Student: The target is nitrogen fixation protein NifZ from Vibrio, possibly just one domain of it.

Target sequence: MEHIVKLSKAFLIENIPDGRFRSFDGNVPEVGDVIALDQGFTFDDGKPGCLVYALGLNGQYRYEALVYETEIGDELGVK

Starting nanobody: QVQLQESGGGLVQAGGSLRLSCAASGNTFNIISVGWYRQAPGKERELVASITGRLRPDYADSVKGRFTISRDNAKNTVYLQMNSLKPEDTAVYYCAASTTASPSSFIFYERDVNYWGQGTQVTVSS

Folding the sequences together gives this model.
Amino acid sequence: MEHIVKLSKAFLIENIPDGRFRSFDGNVPEVGDVIALDQGFTFDDGKPGCLVYALGLNGQYRYEALVYETEIGDELGVK
Amino acid sequence: QVQLQESGGGLVQAGGSLRLSCAASGNTFNIISVGWYRQAPGKERELVASITGRLRPDYADSVKGRFTISRDNAKNTVYLQMNSLKPEDTAVYYCAASTTASPSSFIFYERDVNYWGQGTQVTVSS
């Protein structure tokens, strides 16, 4: 928990369904993607989530997503 | 413990413009979505515009191209620029904020609203 707070990035370890992401230029979330953490929130089912985004090599947004904390791992892919 | 205060409403002729402001105070750190709802007499309250996270804003079809939502994070303020106003835009406009999101969409649902402003009247005369 505290180690995750110190890191600005994480990995997707689960598929993100349609409706929980917005794509730029056709990019979609995939397991193994490196993502940046923006801010935490609570989904309306009471479970913790995080707003995340993925950047391309030039810093352009690839997508933004709402993910459950259980759908991401820390920087090394460890949940 | 978030308080939302709207301002900028009033009476305007059709074709005119108004800019609404919503100042947020208190513990605003966990707000993920902000937006504007409106309610005309005898109608259900409807979402007009919203911002969730850093994504592009969403707009109701009836206001696309005429209204622009923006936020100034330094001032904890959300704005609604309303251009080309029509009599059917007459309503009480409410600022809304949420710390929750739907698991199925980026839509800022009314049921997810945690904080409401008191509302500001916009009246568009023909």

Structures and binding effects alike are computed, by scoring interfaces that a model generated, and none is measured. Residues are numbered sequentially along each chain.

The first mutant carries T52->H in the binder's CDR2, plus T99->Q and S102->K in its CDR3. The starting design, our first incumbent, has no settled pose, so I can't say what the old residues touch. Which is predicted to bind the target more tightly, mutant or incumbent?

Tutor: The incumbent is; the mutant is predicted to be worse. It has no settled pose either, so the contacts can't explain the drop or say which swap matters.

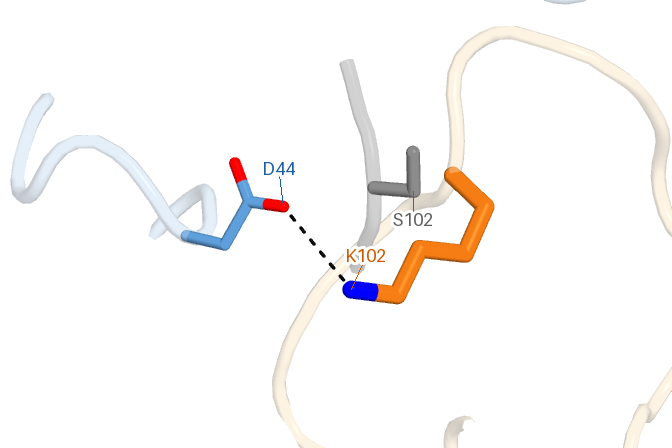
The binder's S102->K swap, with the old side chain in gray, the new one in orange and target residue D44 in blue. The close-ups each come from a single predicted structure, whose polar contacts are dashed; the text counts only contacts that most of the models share.

Student: Next is I32->L in CDR1, still on the starting design, so the old contacts are unknown. How does it alter the interaction?

Tutor: It is predicted to leave it about unaltered, so the incumbent stays. In the modelled complex, the binder's L32 rests against the target's F41 and L51. Leucine and isoleucine are similar in size and equally greasy, which probably explains the tie.

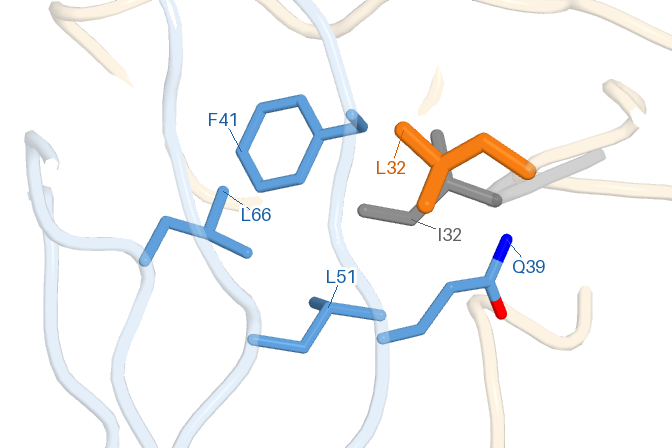
The binder's I32->L swap, with target residues Q39, F41, L51 and L66.

Student: I'm worried about a mutant with L55->D in CDR2 and A101->N in CDR3. Might it wreck binding? The old residues again have no reliable contacts.

Tutor: Binding is predicted to worsen, yes, and the incumbent is kept. No settled pose appears after the swaps, so the structure gives no reason and the two can't be separated.

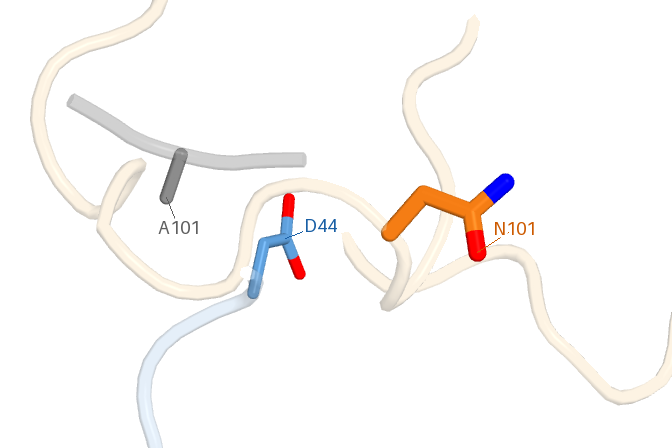
The binder's A101->N swap, with the old binder laid onto the new pose, near target residue D44.

Student: Now P103->S alone, in CDR3. The proline has no dependable contacts to list. Which version is predicted to bind more tightly?

Tutor: The serine mutant, by a large margin, so it becomes the incumbent. A settled pose now appears. The binder's S103 makes backbone hydrogen bonds to the target's R20 and D44, adds a side-chain hydrogen bond to D44, and sits against F43. A likely reason is that serine has a hydroxyl to bond with, while proline's side chain has no polar group.

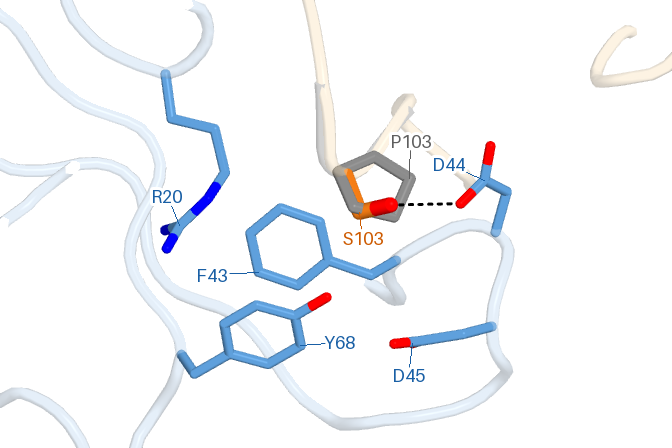
The binder's P103->S swap, with target residues R20, F43, D44, D45 and Y68.

Student: With S103 in place, take N30->M in CDR1, G53->T in CDR2 and F106->L in CDR3. N30 lightly brushes the target's Q39, G40 and F41, and G53 does the same to L51 and E64. F106 is buried against R20, F21, R22, E64 and L66. How do the swaps alter the interaction?

Tutor: They are predicted to diminish it greatly, and the incumbent stays. None of the three new residues has a reliable contact. Leucine is smaller than phenylalanine and lacks its aromatic ring, so F106->L may contribute, but the mutant doesn't isolate it.

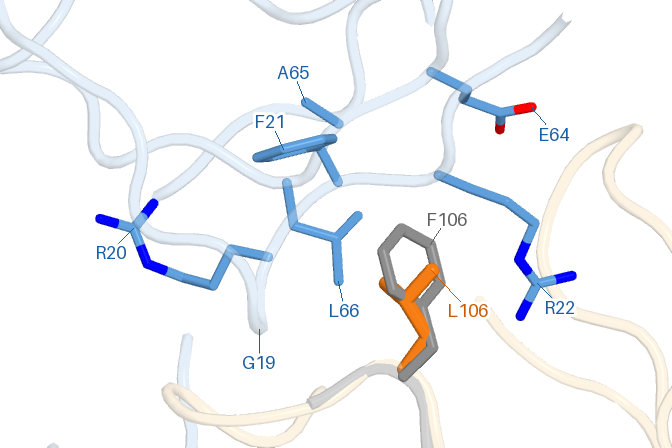
The binder's F106->L swap, with target residues G19, R20, F21, R22, E64, A65 and L66.

Student: Should I be worried about I32->W in CDR1 with R54->L in CDR2? I32 leans on the target's Q39, F41 and L51. R54 forms a salt bridge with D38, a side-chain hydrogen bond to Q39 and a backbone one to E64, and it packs against D38 and L51.

Tutor: Yes, binding is predicted to be far worse, so the incumbent holds. The settled pose is gone at both positions. Leucine has no charge to offer D38, which may be part of it, though the tryptophan could matter as much.

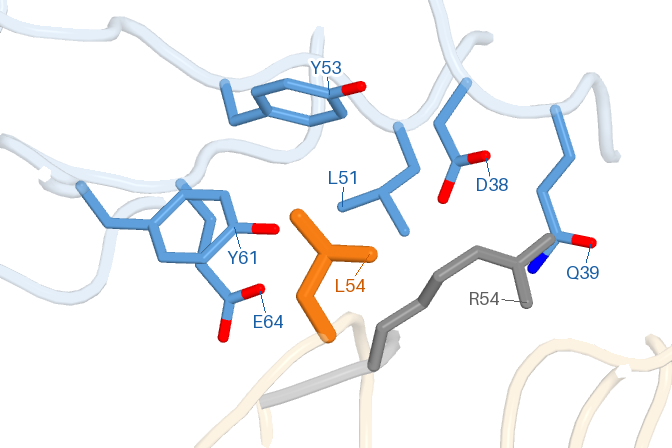
The binder's R54->L swap, with target residues D38, Q39, L51, Y53, Y61 and E64.

Student: Consider N30->A in CDR1 and R56->K in CDR2. N30 only grazes Q39, G40 and F41 of the target. R56 makes a backbone hydrogen bond to R22 and packs on it, despite the like charges. Which is predicted to bind better?

Tutor: Neither; they look equivalent, and the incumbent is retained. A30 still grazes Q39. K56 keeps the backbone bond, packs on R22 and F24, and gains a side-chain hydrogen bond to the backbone of S23. Elsewhere, the binder's F106 picks up A65 while S105 loses a backbone bond with G19. Lysine keeps arginine's positive charge, which probably makes it an easy substitute.

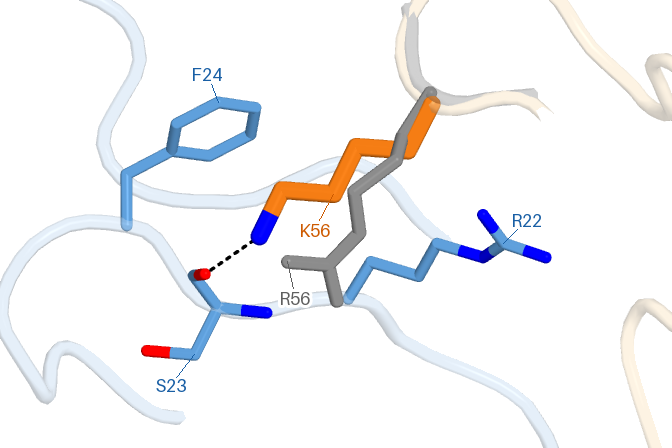
The binder's R56->K swap, with target residues R22, S23 and F24.

Student: What about N30->H, L55->H and R56->E together? N30 and R56 have the contacts I just gave, and L55, in CDR2, packs on the target's F24, Y61 and E64. How is the interaction altered?

Tutor: It is predicted to stay about the same, so the incumbent stays too. H30 hydrogen-bonds to the backbone of G40. H55 keeps leucine's packing and adds a hydrogen bond to E64. E56 still packs on R22 but loses its backbone bond. Those gains and that loss may roughly cancel.

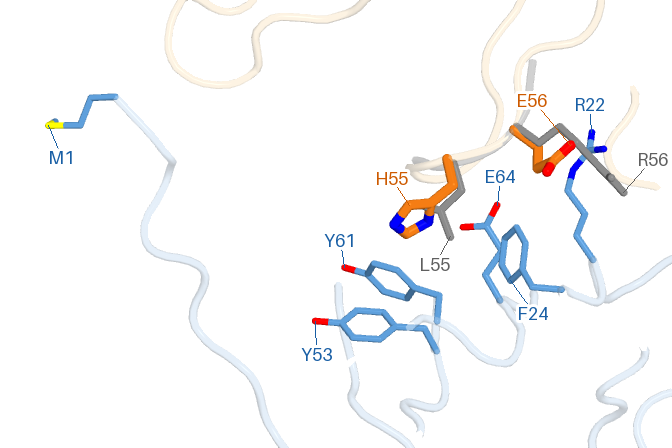
The binder's L55->H and R56->E swaps, with target residues M1, R22, F24, Y53, Y61 and E64.

Student: I'm worried about L55->F in CDR2 with T100->I and S103->P in CDR3. L55 packs on F24, Y61 and E64, T100 sits against D44, and S103 has its hydrogen bonds to R20 and D44 plus its packing on F43. Should I be?

Tutor: Yes, this mutant is predicted to bind far worse, and the incumbent remains. No reliable contact survives at the three positions. Proline again removes serine's hydroxyl, a probable factor given the earlier single swap, but the other two can't be cleared or blamed.

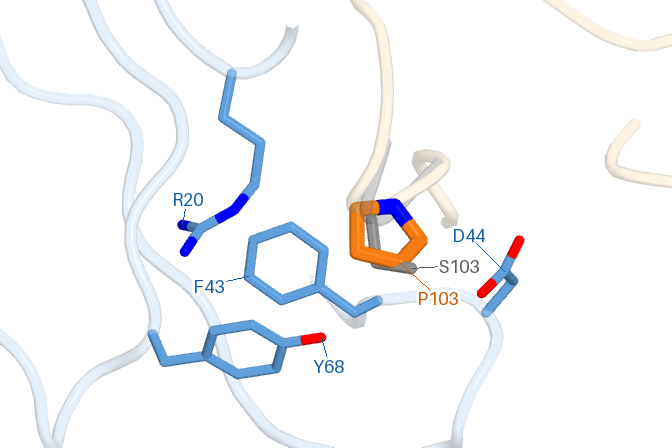
The binder's S103->P swap, with target residues R20, F43, D44 and Y68.

Student: Then I32->D in CDR1 and F106->Y in CDR3. I32 touches the target's Q39, F41 and L51, and F106 packs on R20, F21, R22, E64 and L66. Which binds more tightly in the predictions?

Tutor: The incumbent, by far. Neither new residue has a settled contact. Aspartate would bring a charge to where isoleucine met greasy F41 and L51, a plausible problem, but the tyrosine's share is unknown.

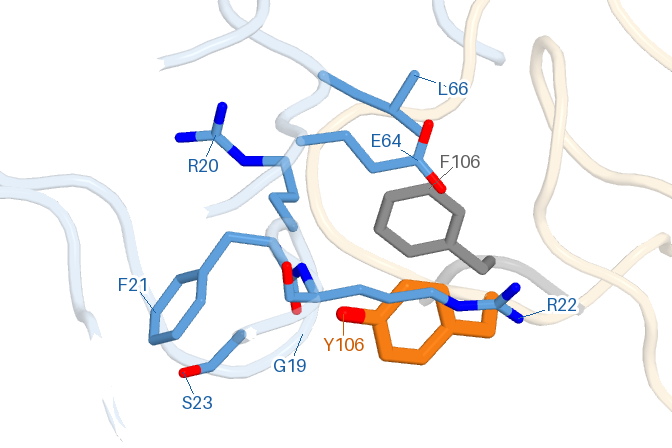
The binder's F106->Y swap, laid onto the earlier design's pose, with target residues G19, R20, F21, R22, S23, E64 and L66.

Student: Next, F29->S and N30->T in CDR1 with S103->A in CDR3. F29 barely reaches Q39, N30 grazes Q39, G40 and F41, and S103 is the serine bonded to R20 and D44 and resting on F43. What happens to the interaction?

Tutor: It is predicted to be diminished, so the incumbent is kept. A103 keeps the backbone bonds to R20 and D44 but loses the side-chain bond and the packing on F43. S29 still just reaches Q39, and T30 has no steady contact. Elsewhere, the binder's R54 loses its hydrogen bonds to Q39 and E64, and L55 loses F24. Alanine's lack of a hydroxyl probably contributes, among three swaps.

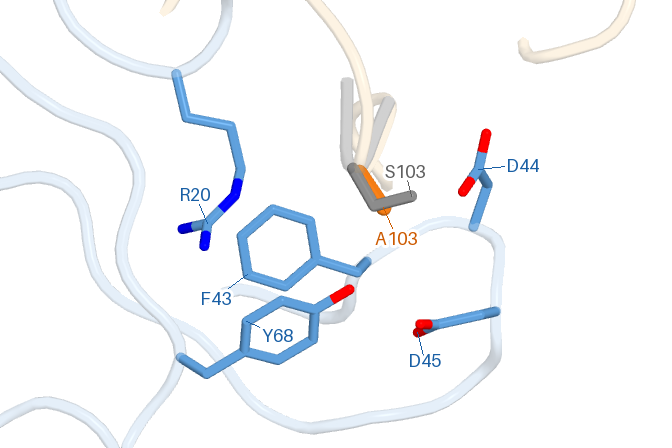
The binder's S103->A swap, with target residues R20, F43, D44, D45 and Y68.

Student: Might R56->D in CDR2, with T100->Q and F106->L in CDR3, wreck binding? R56 bonds to R22 through its backbone and packs on it, T100 packs on D44, and F106 is buried against R20, F21, R22, E64 and L66.

Tutor: It might: the prediction is far worse, and the incumbent stands. All three positions lose their settled contacts. Losing the aromatic ring at 106 may again play a part, but nothing here isolates it.

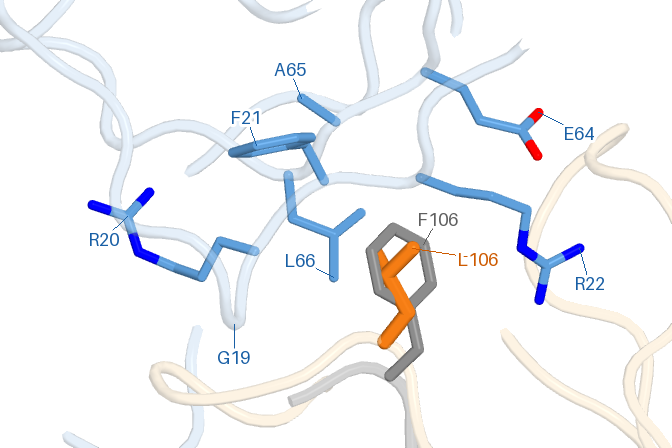
The binder's F106->L swap beside R56->D and T100->Q, with target residues G19, R20, F21, R22, E64, A65 and L66.

Student: S102->G and S105->T, both in CDR3, look mild. S102 lightly touches the target's F43, D44 and L66, and S105 shares a backbone-to-backbone hydrogen bond with G19. Which is predicted to bind better?

Tutor: The incumbent, again by a large margin. Neither new residue has a reliable contact, and the old contacts are too modest to explain so large a fall.

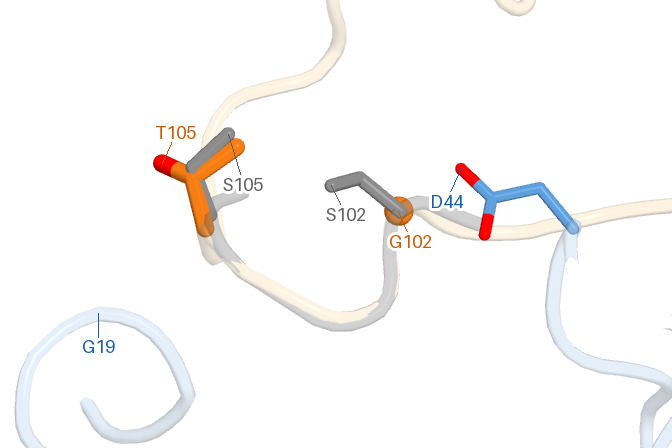
The binder's S102->G and S105->T swaps, with target residues G19 and D44.

Student: Now S33->T in CDR1, L55->F in CDR2 and D112->N in CDR3. S33 has no steady contact, L55 packs on F24, Y61 and E64, and D112 sits near D44, a like charge. How is the interaction altered?

Tutor: It is predicted to be enhanced, so this mutant is the new incumbent. F55 now packs on L51, Y53, E64, A65 and L66. N112 lightly touches D44, and T33 still touches nothing steadily. Around them, the binder's T52 reaches L51, R54 gains a backbone bond to Y53, and R56 gains a side-chain bond to the backbone of S23. In exchange, I32 loses L51, and R54 loses its packing on D38 and its bond to Q39. A larger aromatic at 55 and one less negative charge near D44 both look helpful, but the gain belongs to the trio.

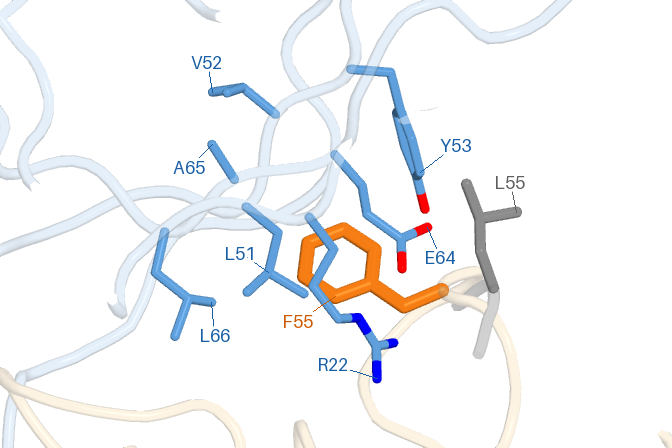
The binder's L55->F swap, with target residues R22, L51, V52, Y53, E64, A65 and L66.

Student: On that incumbent, try T52->I in CDR2 and T100->R in CDR3. T52 packs on the target's L51, and T100 on T42. Should I be worried?

Tutor: No, the pair is predicted to improve binding, and it takes over as incumbent. I52 packs on both L51 and L66, while R100 only grazes T42 and D44. Elsewhere, R56 gains a side-chain bond to the backbone of R22, S103 regains its side-chain bond to D44, and R54 loses its packing on Y53. Isoleucine is greasier than threonine, which probably suits those two leucines, though the pair shares the credit.

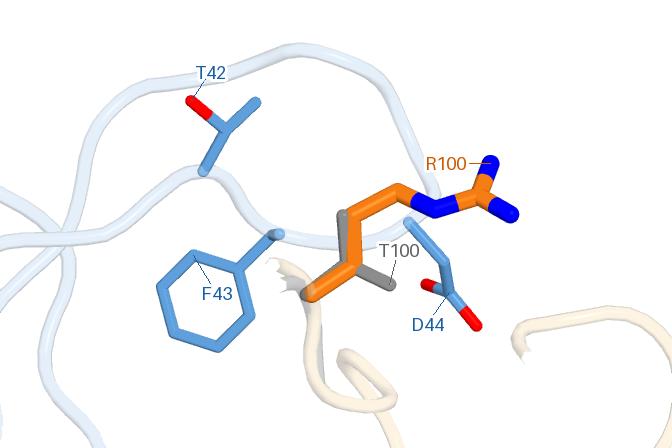
The binder's T100->R swap, with target residues T42, F43 and D44.

Student: S103->R comes alone. S103 now packs on F43 and bonds to D44 through both backbone and side chain. Which version is predicted to bind more tightly?

Tutor: Neither; they look about equal, so the serine stays. R103 keeps the backbone bond and the packing on F43, reaches D45, and forms a salt bridge with D44. The binder's A101 also gains a backbone-to-backbone bond with T42. Arginine's positive charge suits D44, so it probably just replaces one polar link with another.

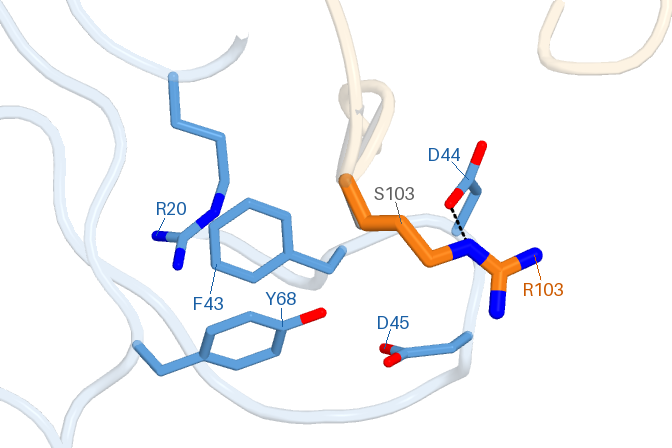
The binder's S103->R swap, with target residues R20, F43, D44, D45 and Y68.

Student: Next, F55->Y in CDR2 with S105->N and F106->D in CDR3. F55 packs on L51, Y53, E64, A65 and L66, S105 has its backbone bond with G19, and F106 packs on G19, R20, F21, R22 and L66. What changes?

Tutor: The interaction is predicted to be greatly diminished, and the incumbent stays. Y55 keeps most of its packing, swaps Y53 for R22, and bonds to the backbone of L66. N105 only packs on G19. D106 gains a salt bridge with R22 and a backbone bond with G19, but loses R20, F21 and L66. Aspartate can't replace phenylalanine's greasy bulk, a likely contributor among the three.

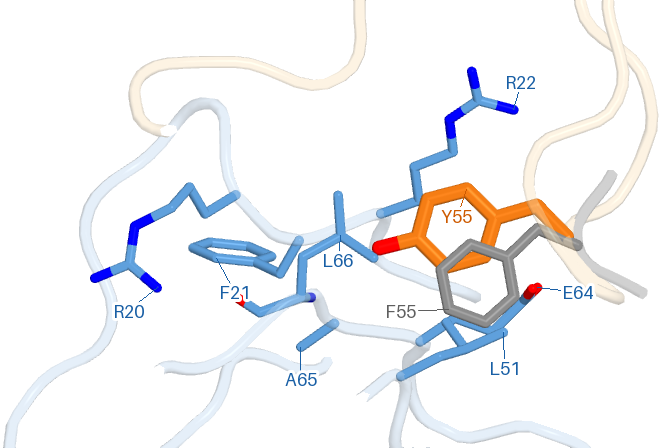
The binder's F55->Y swap, with target residues R20, F21, R22, L51, E64, A65 and L66.

Student: Might I52->Y, F55->H and R56->Q, all in CDR2, wreck binding? I52 packs on L51 and L66, and F55 on L51, Y53, E64, A65 and L66. R56 has a salt bridge with E64, backbone bonds to R22 and E64, side-chain bonds to the backbones of R22 and S23, and packing on F24.

Tutor: Yes, binding is predicted to be far worse. Y52 keeps only L66. H55 keeps L51 and E64, with a hydrogen bond to E64. Q56 keeps just the backbone bond to R22. Glutamine has no charge to pair with E64, which probably hurts, but the three losses come together.

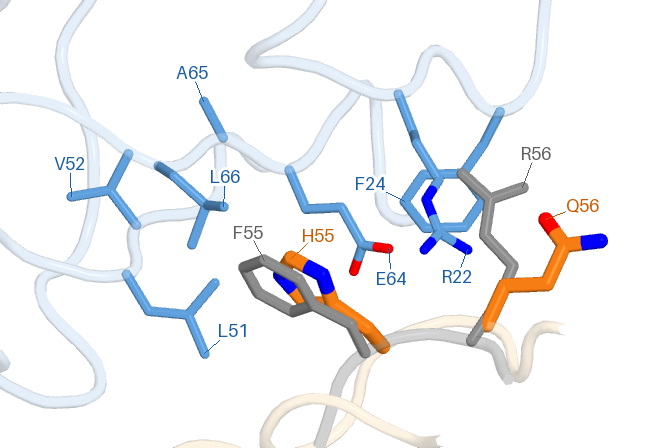
The binder's F55->H and R56->Q swaps, with target residues R22, F24, L51, V52, E64, A65 and L66.

Student: So which design is best overall?

Tutor: The incumbent with I52 and R100, which also carries T33, F55, S103 and N112. It is predicted to be far better than the start, with a moderately confident interface.

Best design: QVQLQESGGGLVQAGGSLRLSCAASGNTFNIITVGWYRQAPGKERELVASIIGRFRPDYADSVKGRFTISRDNAKNTVYLQMNSLKPEDTAVYYCAASTRASSSSFIFYERNVNYWGQGTQVTVSS

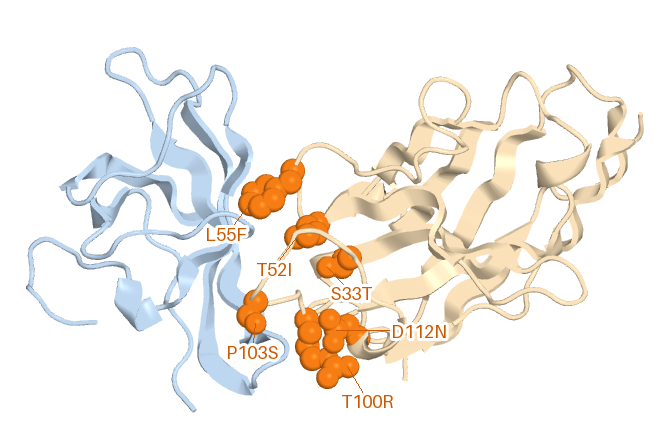
The whole complex, with the target in pale blue, the binder in pale orange and the side chains that differ from the start as orange spheres.

Student: What does this target want from a binder?

Tutor: The predictions favor greasy side chains in CDR2 against the target's L51 and L66: isoleucine at 52 and phenylalanine at 55. Histidine at 55 was tolerated when leucine was the incumbent there, but it appeared in a losing group later. At 106, keep phenylalanine, since leucine, tyrosine and aspartate all came in mutants predicted to be far worse, though never alone.

Position 103 has the clearest evidence. Serine far outdoes proline, arginine matches serine, and alanine came in a weaker group, so a side chain that can bond or pair with D44 looks useful. Near that same acidic residue, avoid adding negative charge; asparagine at 112 and arginine at 100 both arrived in improved groups.

At 56, arginine can pair with E64. Lysine and even glutamate were tolerated in earlier groups, while aspartate and glutamine fell in poor ones. At 32, stay with isoleucine or leucine, as tryptophan and aspartate both came in groups that lost badly. Leave S102 and S105 alone too, even though the contacts don't show why changing them costs so much.